# Reading nanobody edits against ClpS

The surface that this nanobody covers is a patch of strands, loops and helix ends on ClpS, the ATP-dependent Clp protease adapter protein, from Nitrosomonadales. Nonpolar side chains lie there among charged ones and exposed backbone. Every structure and binding effect below is a model prediction, not an experimental finding.

The target sequence is: MIITMVTKYEDASLLQAERSKIKPPKLYKVLLFNDEFTTMDFVIKVLQTFFSMSHERATHLMLKIHHEGLAICGVYTKDIAETKIEQVSAFAKQHGHPLRCGLEET

The starting nanobody is: EVQLVESGGGLVQAGGSLRLSCAASGSTGPRLMRRWYRQAPGKQRELVASIFEDGKTKYVDSVKGRFTISRDNAENTLYLQMNSLKPEDTAVYYCWDLVEGPINRAYWGQGTQVTVSS

Co-folded model of the target and the binder:
């Protein structure tokens, strides 16, 4: 039975066709920046709420932001990354924190 | 869009000095933060120095006291003065700008090679 050869050939041909017709979307990093006023607990809350991080991962990344001035919170397509930025910015404003975020093309 | 072009790299003997420049052009806007990064062969890109909007600076421990980040806002140029260079400083150096706008955006330069010979 030659199912493996036919399947393998068809899979390769299908992948090549998909690549030639569909450009991969550009990806963007969402960045959070340190400031002197936003509390560490609030940064952890943001990372857990909007970036689906565990408390342990959020704490580690918060310390990185504190020590290095910023960190990458996630990588998304442009529309999703911009939505994350809008959500975080609105949440920070609602809670009286000057937390800033930004966008970086990969 | 902002374009960043580094210059001033080259070959230098250990103990020597180089001054890197990063000229920025394109869309205007305040810089929330500006940085130098470097990437040595086979290593991940690493932060070297930061300068913040208020002029405060930070450095990685391995370059403290040897490197100075500075800027000229009027010419929209970022500098890295590198003194007492060591072979371990050999890397491609990249500038990085965070530009304020409706959405804050980070931009990378193309990089400039620094090679420090023994």
């Amino acid at each position: 039975m030659i199912i493996t050869m036919v399947t393998k050939y068809e899979d390769a041909s299908l992948l090549q066709a998909e690549r030639s017709k569909i450009k991969p979307p550009k990806l963007y990093k969402v960045l959070l920046f340190n400031d002197e006023f936003t509390t560490m607990d609030f940064v952890i809350k943001v990372l857990q709420t909007f970036f689906s991080m565990s408390h342990e991962r959020a704490t580690h990344l918060m310390l990185k932001i504190h020590h290095e001035g910023l960190a990458i919170c996630g990588v998304y397509t442009k529309d999703i990354a911009e939505t994350k930025i809008e959500q975080v910015s609105a949440f920070a404003k609602q809670h009286g924190h000057p937390l800033r975020c930004g966008l970086e093309e990969t | 869009e902002v374009q960043l072009v580094e210059s001033g790299g080259g070959l230098v003997q250990a103990g020597g000095s180089l001054r890197l420049s990063c000229a920025a052009s394109g869309s205007t806007g305040p810089r929330l933060m500006r940085r130098w990064y470097r990437q040595a062969p086979g290593k991940q890109r690493e932060l070297v120095a930061s300068i913040f909007e208020d002029g405060k600076t930070k450095y990685v421990d391995s370059v403290k006291g040897r490197f100075t980040i500075s800027r000229d806002n009027a010419e929209n140029t970022l500098y890295l003065q590198m003194n007492s260079l060591k072979p371990e400083d050999t890397a491609v150096y990249y500038c990085w700008d965070l530009v304020e706008g409706p959405i804050n955006r980070a931009y990378w330069g193309q990089g400039t090679q620094v090679t420090v010979s023994s």

Residues are numbered sequentially along each chain, with no antibody numbering scheme. Edits always refer to the binder. Each mutant is compared with the parent sequence, meaning the best design up to that point.

## 1. p.Leu98Phe

Does this mutant gain or lose predicted affinity relative to the starting design?

It gains a great deal. In the binder's CDR3, Leu98 rests against target Phe33. Phenylalanine keeps that contact and reaches target Gly102, while binder Met33 now also meets target Phe33. Glycine has no side chain, so a broad ring plausibly fills space that leucine leaves empty. This mutant becomes the parent sequence.

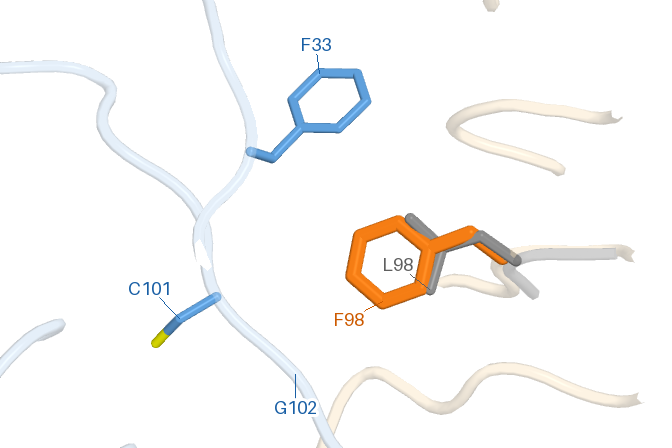
The p.Leu98Phe edit, with the old side chain in gray, the new one in orange, and target Phe33, Cys101 and Gly102 in blue. Throughout, dashed lines are the polar contacts of just the one model drawn; only those that persist from model to model count as bonds in the text.

## 2. p.Met33Ile

Is p.Met33Ile likely to harm binding?

Yes, it is predicted to be harmful. Met33, in the binder's CDR1, lies across target Phe33, Gly69 and Leu70, whereas isoleucine touches only Phe33. Both are nonpolar, but the shorter, branched isoleucine seems unable to follow the surface as methionine does. The parent sequence stays.

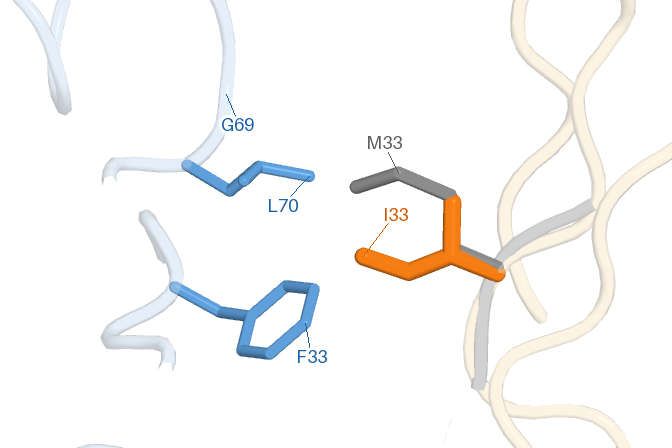
The p.Met33Ile edit beside target Phe33, Gly69 and Leu70.

## 3. p.Met33Leu

Does p.Met33Leu hurt binding?

Yes, modelled binding weakens. Leucine branches farther from the backbone than isoleucine, yet it too keeps target Phe33 and loses Gly69 and Leu70. Moving the branch does not help, which suggests that methionine's slender, flexible shape matters. The binder keeps Met33.

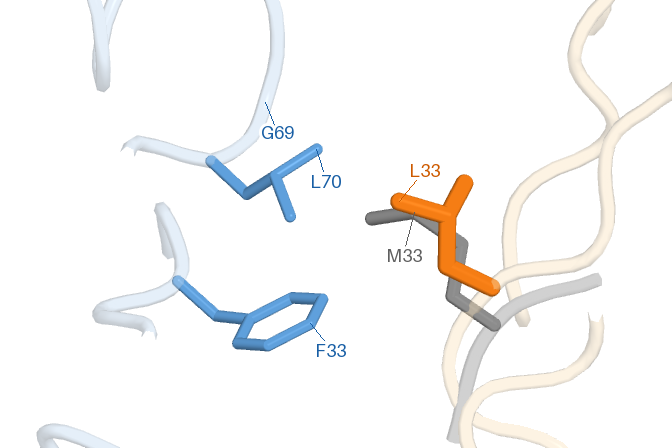
The p.Met33Leu edit with target Phe33, Gly69 and Leu70.

## 4. p.Asn104Leu

Does p.Asn104Leu bring about stronger binding?

No, binding is predicted to weaken. The side chain of binder Asn104, in CDR3, hydrogen-bonds to the backbone of target Cys101. Leucine instead leans on target Arg100 and Cys101, and the main-chain bond to target Leu103 survives. The new packing apparently cannot repay the loss of a polar partner for exposed backbone, and the edit is dropped.

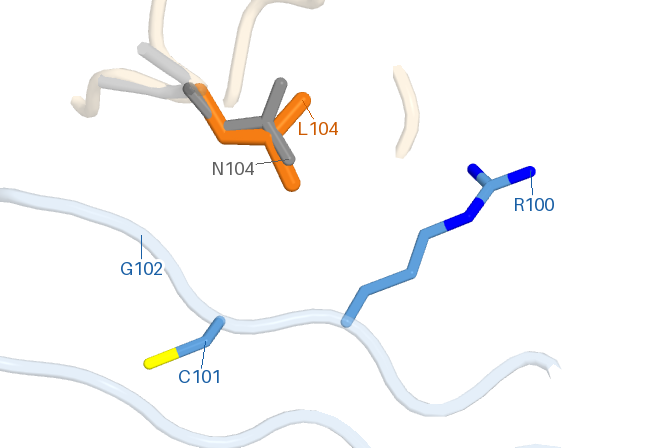
The p.Asn104Leu edit near target Arg100, Cys101 and Gly102.

## 5. p.Trp96Ile

How does p.Trp96Ile affect recognition of the target?

Predicted recognition suffers badly. Binder Trp96, at the base of CDR3, covers target Leu31 and Leu70 and hydrogen-bonds to target Glu104. Isoleucine has neither the broad ring nor its NH donor. The mutant cannot be placed reliably on the target, so the cost of each loss is unknown. Tryptophan stays.

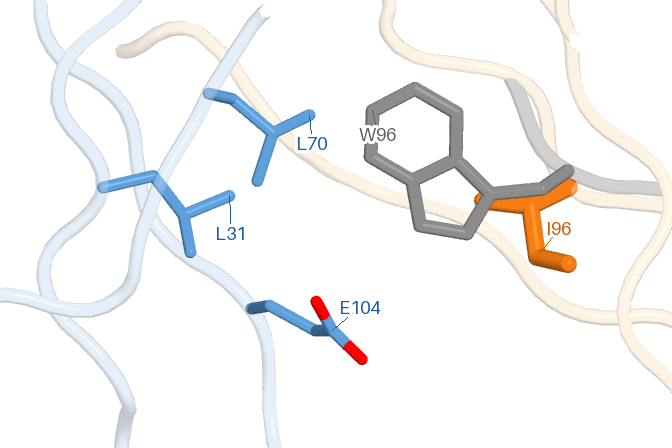
The p.Trp96Ile edit with target Leu31, Leu70 and Glu104.

## 6. p.Arg35Lys

Is affinity gained or lost with p.Arg35Lys?

Much of the computed affinity is lost. Binder Arg35, at the end of CDR1, hydrogen-bonds to the backbone of target Glu68 and lies against target Leu70. Lysine keeps only the Leu70 contact. Binder Met33 also leaves Leu70, although binder Trp96 picks up target Phe33. Since the charge is unchanged, arginine's reach and bonding geometry are the likely assets. The edit is discarded.

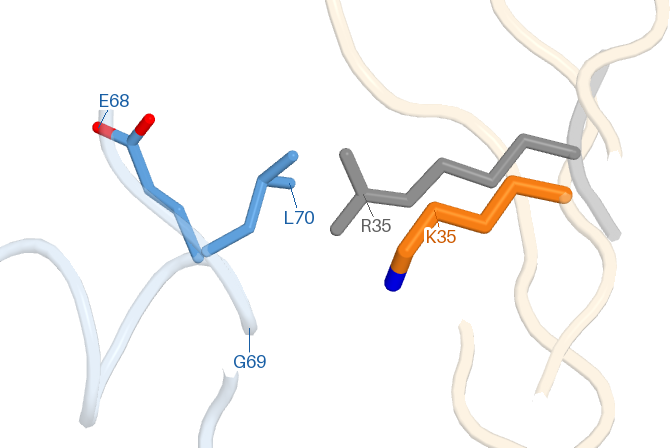
The p.Arg35Lys edit alongside target Glu68, Gly69 and Leu70.

## 7. p.Glu53Asp

Is p.Glu53Asp likely to be harmful to binding?

Yes, the model expects harm. Binder Glu53, in CDR2, forms a salt bridge with target Arg100, and so does aspartate. The shorter side chain may make the pairing more strained, but the contacts themselves show no cause. Glutamate is retained.

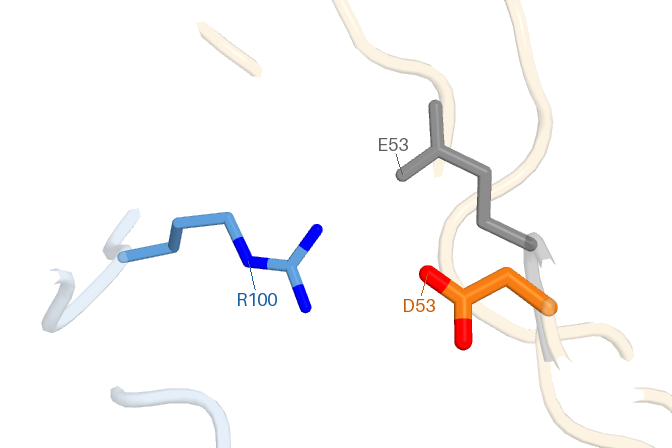
The p.Glu53Asp edit opposite target Arg100.

## 8. p.Ile103Glu

Does p.Ile103Glu hurt the binder's hold on the target?

No, it is predicted to help. Binder Ile103, in CDR3, touches target Ile85 and Leu103, whereas glutamate makes no lasting contact. Elsewhere, binder Trp96 gains target Phe33. A side chain comfortable in water might let the loop settle differently, though the contacts do not establish this. The edit joins p.Leu98Phe in the parent sequence.

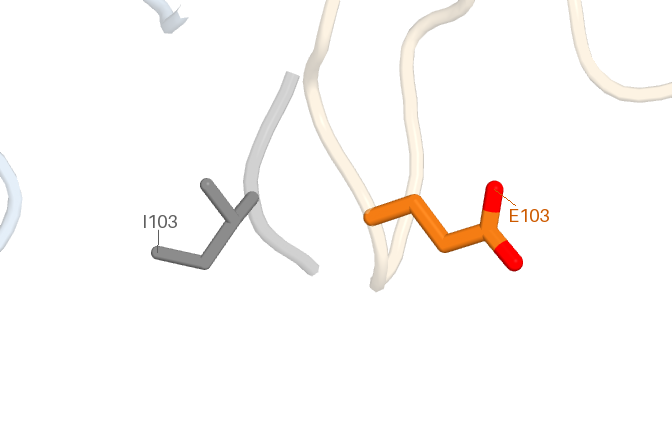
The p.Ile103Glu edit, with the old binder laid onto the new pose and no target residue near enough to draw.

## 9. p.Asp54Asn

Does p.Asp54Asn produce stronger binding than the parent sequence shows?

No, computed binding weakens. Binder Asp54, in CDR2, sits near the similarly charged target Glu36, which neutral asparagine only grazes. Removing a repulsion would ordinarily help, so the contacts leave this result unexplained. Aspartate remains.

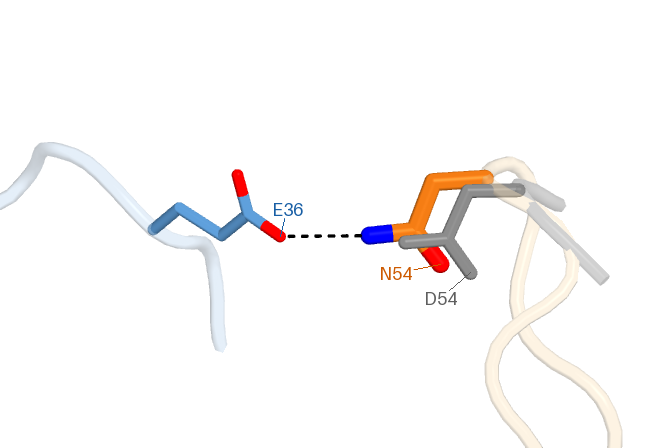
The p.Asp54Asn edit next to target Glu36.

## 10. p.Ala106Leu

What happens to recognition of the target with p.Ala106Leu?

It deteriorates sharply in the prediction. Binder Ala106, in CDR3, pairs its backbone with that of target Leu103 and nestles against target Glu104. With leucine, no trustworthy arrangement of the complex emerges. Paired backbones lie close together, and a larger side chain probably pushes them apart. Alanine stays.

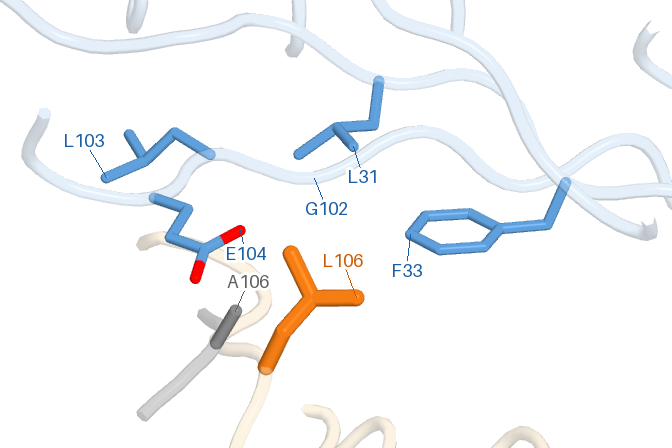
The p.Ala106Leu edit amid target Leu31, Phe33, Gly102, Leu103 and Glu104.

## 11. p.Phe98Leu

Does the p.Phe98Leu mutant gain or lose affinity?

It loses predicted affinity by a wide margin. Binder Phe98 now spans target Leu31, Phe33 and Gly102, and leucine retains only Phe33. Binder Met33 loses target Phe33, and binder Trp96 loses both Leu31 and Phe33. Binder Glu103 gains a backbone bond to target Leu103 but presses against the like-charged target Glu82. The ring thus appears to organize its neighbours as well as fill space, and it is kept.

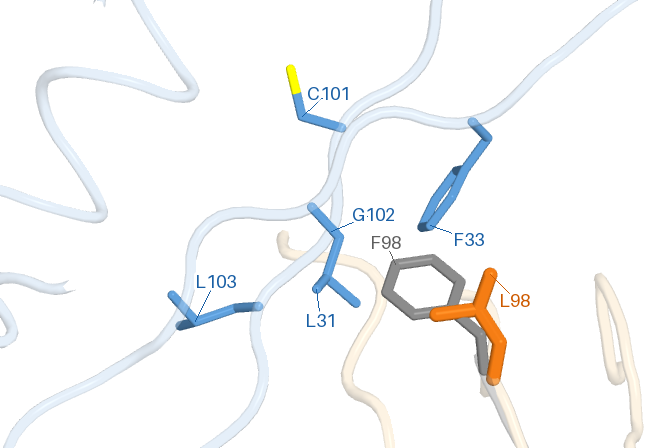
The p.Phe98Leu edit with target Leu31, Phe33, Cys101, Gly102 and Leu103.

## 12. p.Glu100Arg

Is p.Glu100Arg likely to damage binding?

Yes, damage is predicted. Binder Glu100, in CDR3, forms a salt bridge with target Arg100. Arginine puts positive charge beside positive charge, and the bridge from binder Glu53 to the same target residue also disappears. Repulsion and lost pairing plausibly act together. The parent sequence is unchanged.

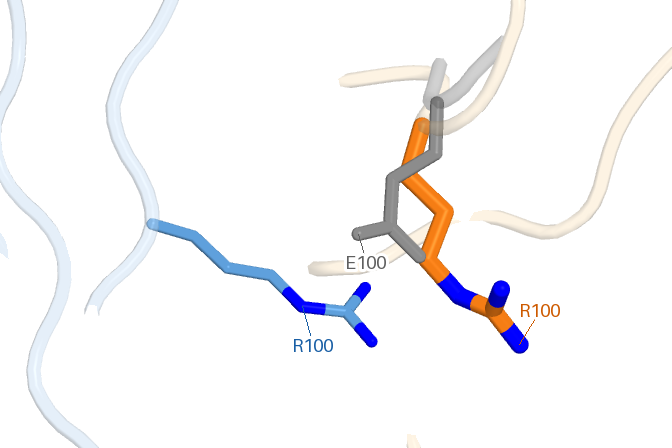
The p.Glu100Arg edit facing target Arg100.

## 13. p.Phe98Tyr

Does p.Phe98Tyr hurt binding?

Yes, severely, according to the model. Like phenylalanine, tyrosine covers target Leu31, Phe33 and Gly102, and it adds a hydrogen bond to the target's Leu103 backbone. Binder Trp108 also gains a bond to target Glu104. However, binder Asn104 and Lys58 lose their bonds to the backbone of target Cys101 and His67, respectively, and binder Trp96 leaves target Phe33. Accommodating the hydroxyl seems to shift the wider interface, so phenylalanine stays.

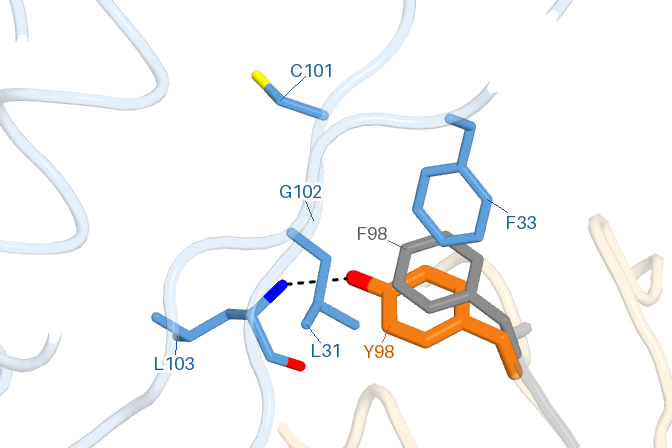
The p.Phe98Tyr edit among target Leu31, Phe33, Cys101, Gly102 and Leu103.

## 14. p.Met33Phe

Does p.Met33Phe lead to stronger binding?

No, modelled binding is far weaker. The new ring touches target Phe33 but gives up methionine's contacts with target Gly69 and Leu70, and binder Phe98 loses target Leu31. As with isoleucine and leucine, being nonpolar appears insufficient, and the rigid ring may also disturb its neighbour. Methionine remains.

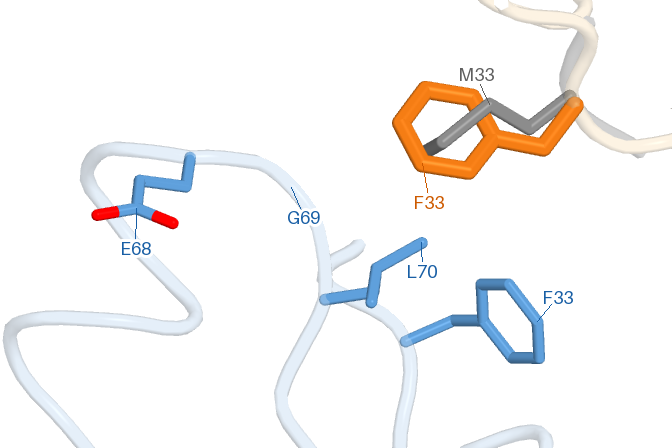
The p.Met33Phe edit near target Phe33, Glu68, Gly69 and Leu70.

## 15. p.Gly29Ser

What is the effect of p.Gly29Ser on how well the binder recognizes the target?

Predicted recognition improves. Neither glycine nor serine at this CDR1 position stays in touch with the target, so the contacts offer no explanation. Serine permits fewer backbone conformations and might steady the loop, but that is conjecture. The edit enters the parent sequence.

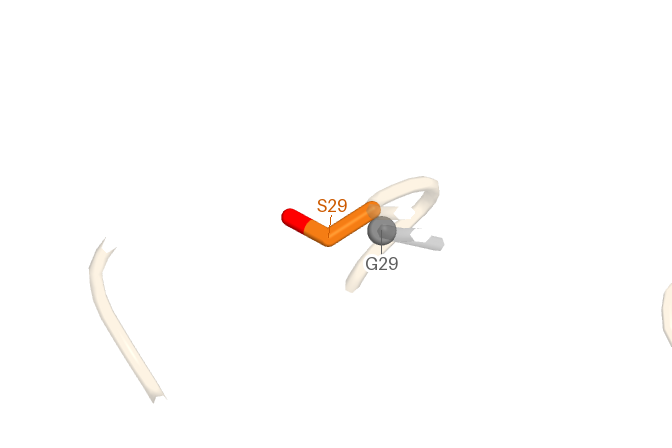
The p.Gly29Ser edit, with no target residue close enough to be shown.

## 16. p.Ala106Trp

Does p.Ala106Trp raise or lower affinity?

It lowers expected affinity greatly. Tryptophan puts a large ring where binder Ala106 fits against target Glu104 and pairs with the target's Leu103 backbone. As with leucine, the model finds no dependable placement, which strengthens the inference that room is scarce here. The edit is set aside.

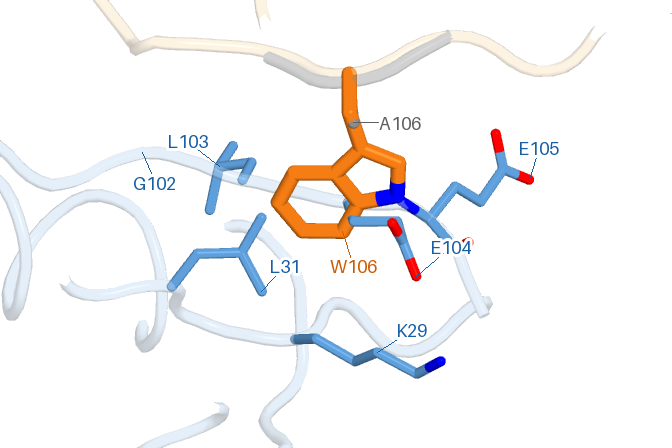
The p.Ala106Trp mutant laid onto the earlier design's pose, with target Lys29, Leu31, Gly102, Leu103, Glu104 and Glu105.

## 17. p.Lys58Thr

Is p.Lys58Thr likely to be harmful?

No, it is predicted to be about neutral. Binder Lys58, in CDR2, hydrogen-bonds to the backbone of target His67, while the shorter threonine has no persistent contact. A bond made by a flexible side chain in competition with water may be worth little. With no clear gain, the parent sequence keeps lysine.

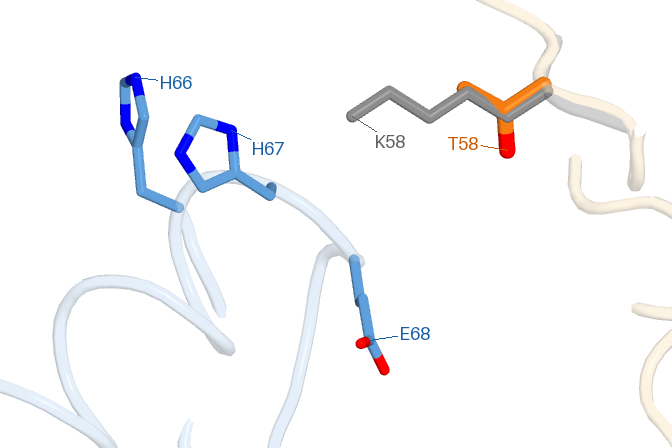
The p.Lys58Thr edit beside target His66, His67 and Glu68.

## 18. p.Arg105Tyr

Does p.Arg105Tyr hurt binding?

Yes, predicted binding falls steeply. Binder Arg105, in CDR3, lies along target Leu103 and forms a salt bridge with target Glu105. Tyrosine keeps the Leu103 contact and adds target Tyr28, but has no charge to offer. The salt bridge seems to be worth more than the added ring contact, and arginine stays.

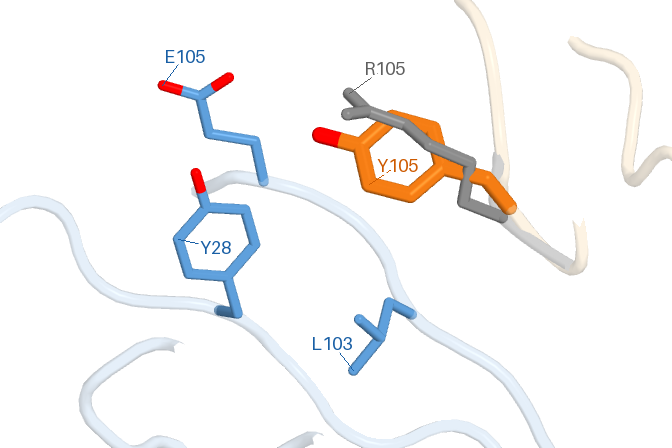
The p.Arg105Tyr edit with target Tyr28, Leu103 and Glu105.

## The resulting design

The best design overall is p.Gly29Ser/p.Leu98Phe/p.Ile103Glu. It is predicted to bind far better than the starting nanobody, and its interface is modelled with confidence.

Its sequence is: EVQLVESGGGLVQAGGSLRLSCAASGSTSPRLMRRWYRQAPGKQRELVASIFEDGKTKYVDSVKGRFTISRDNAENTLYLQMNSLKPEDTAVYYCWDFVEGPENRAYWGQGTQVTVSS

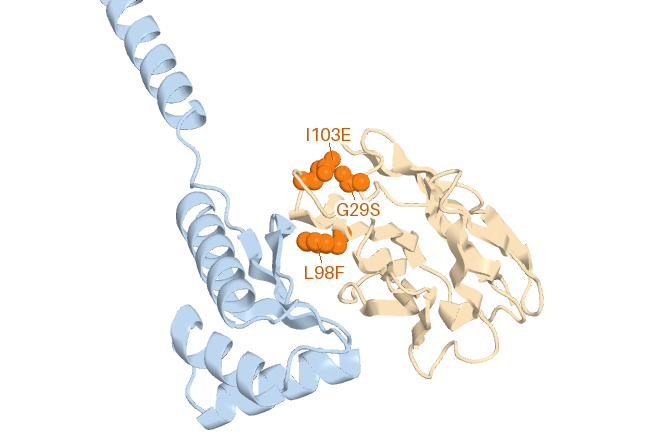
The whole final complex, with the target in pale blue, the binder in pale orange, and side chains that differ from the start as orange spheres.

## What ClpS wants from a binder

The predictions favor close, well-shaped cover for the patch formed by target Leu31, Phe33, Gly69, Leu70 and Gly102. On the binder, that means tryptophan at 96, flexible methionine at 33 and phenylalanine at 98. Branched or aromatic replacements at 33, isoleucine at 96, and leucine or tyrosine at 98 all fare worse.

Around that core, the predictions favor partners for the target's backbone: binder Arg35 for Glu68, binder Asn104 for Cys101, and binder main chain at 104 and 106 for Leu103. Position 106 should stay small. They also favor complementary charges, with binder Glu53 and Glu100 facing target Arg100 and binder Arg105 facing target Glu105. Even lysine at 35 or aspartate at 53 costs predicted affinity.

Binder position 58 tolerates threonine, while Ser29, Asp54 and Glu103 are preferred for reasons the contacts leave open. The main things to avoid are bulk beside the paired backbones, positive charge opposite target Arg100, and trading the polar partners at binder positions 104 and 105 for extra packing.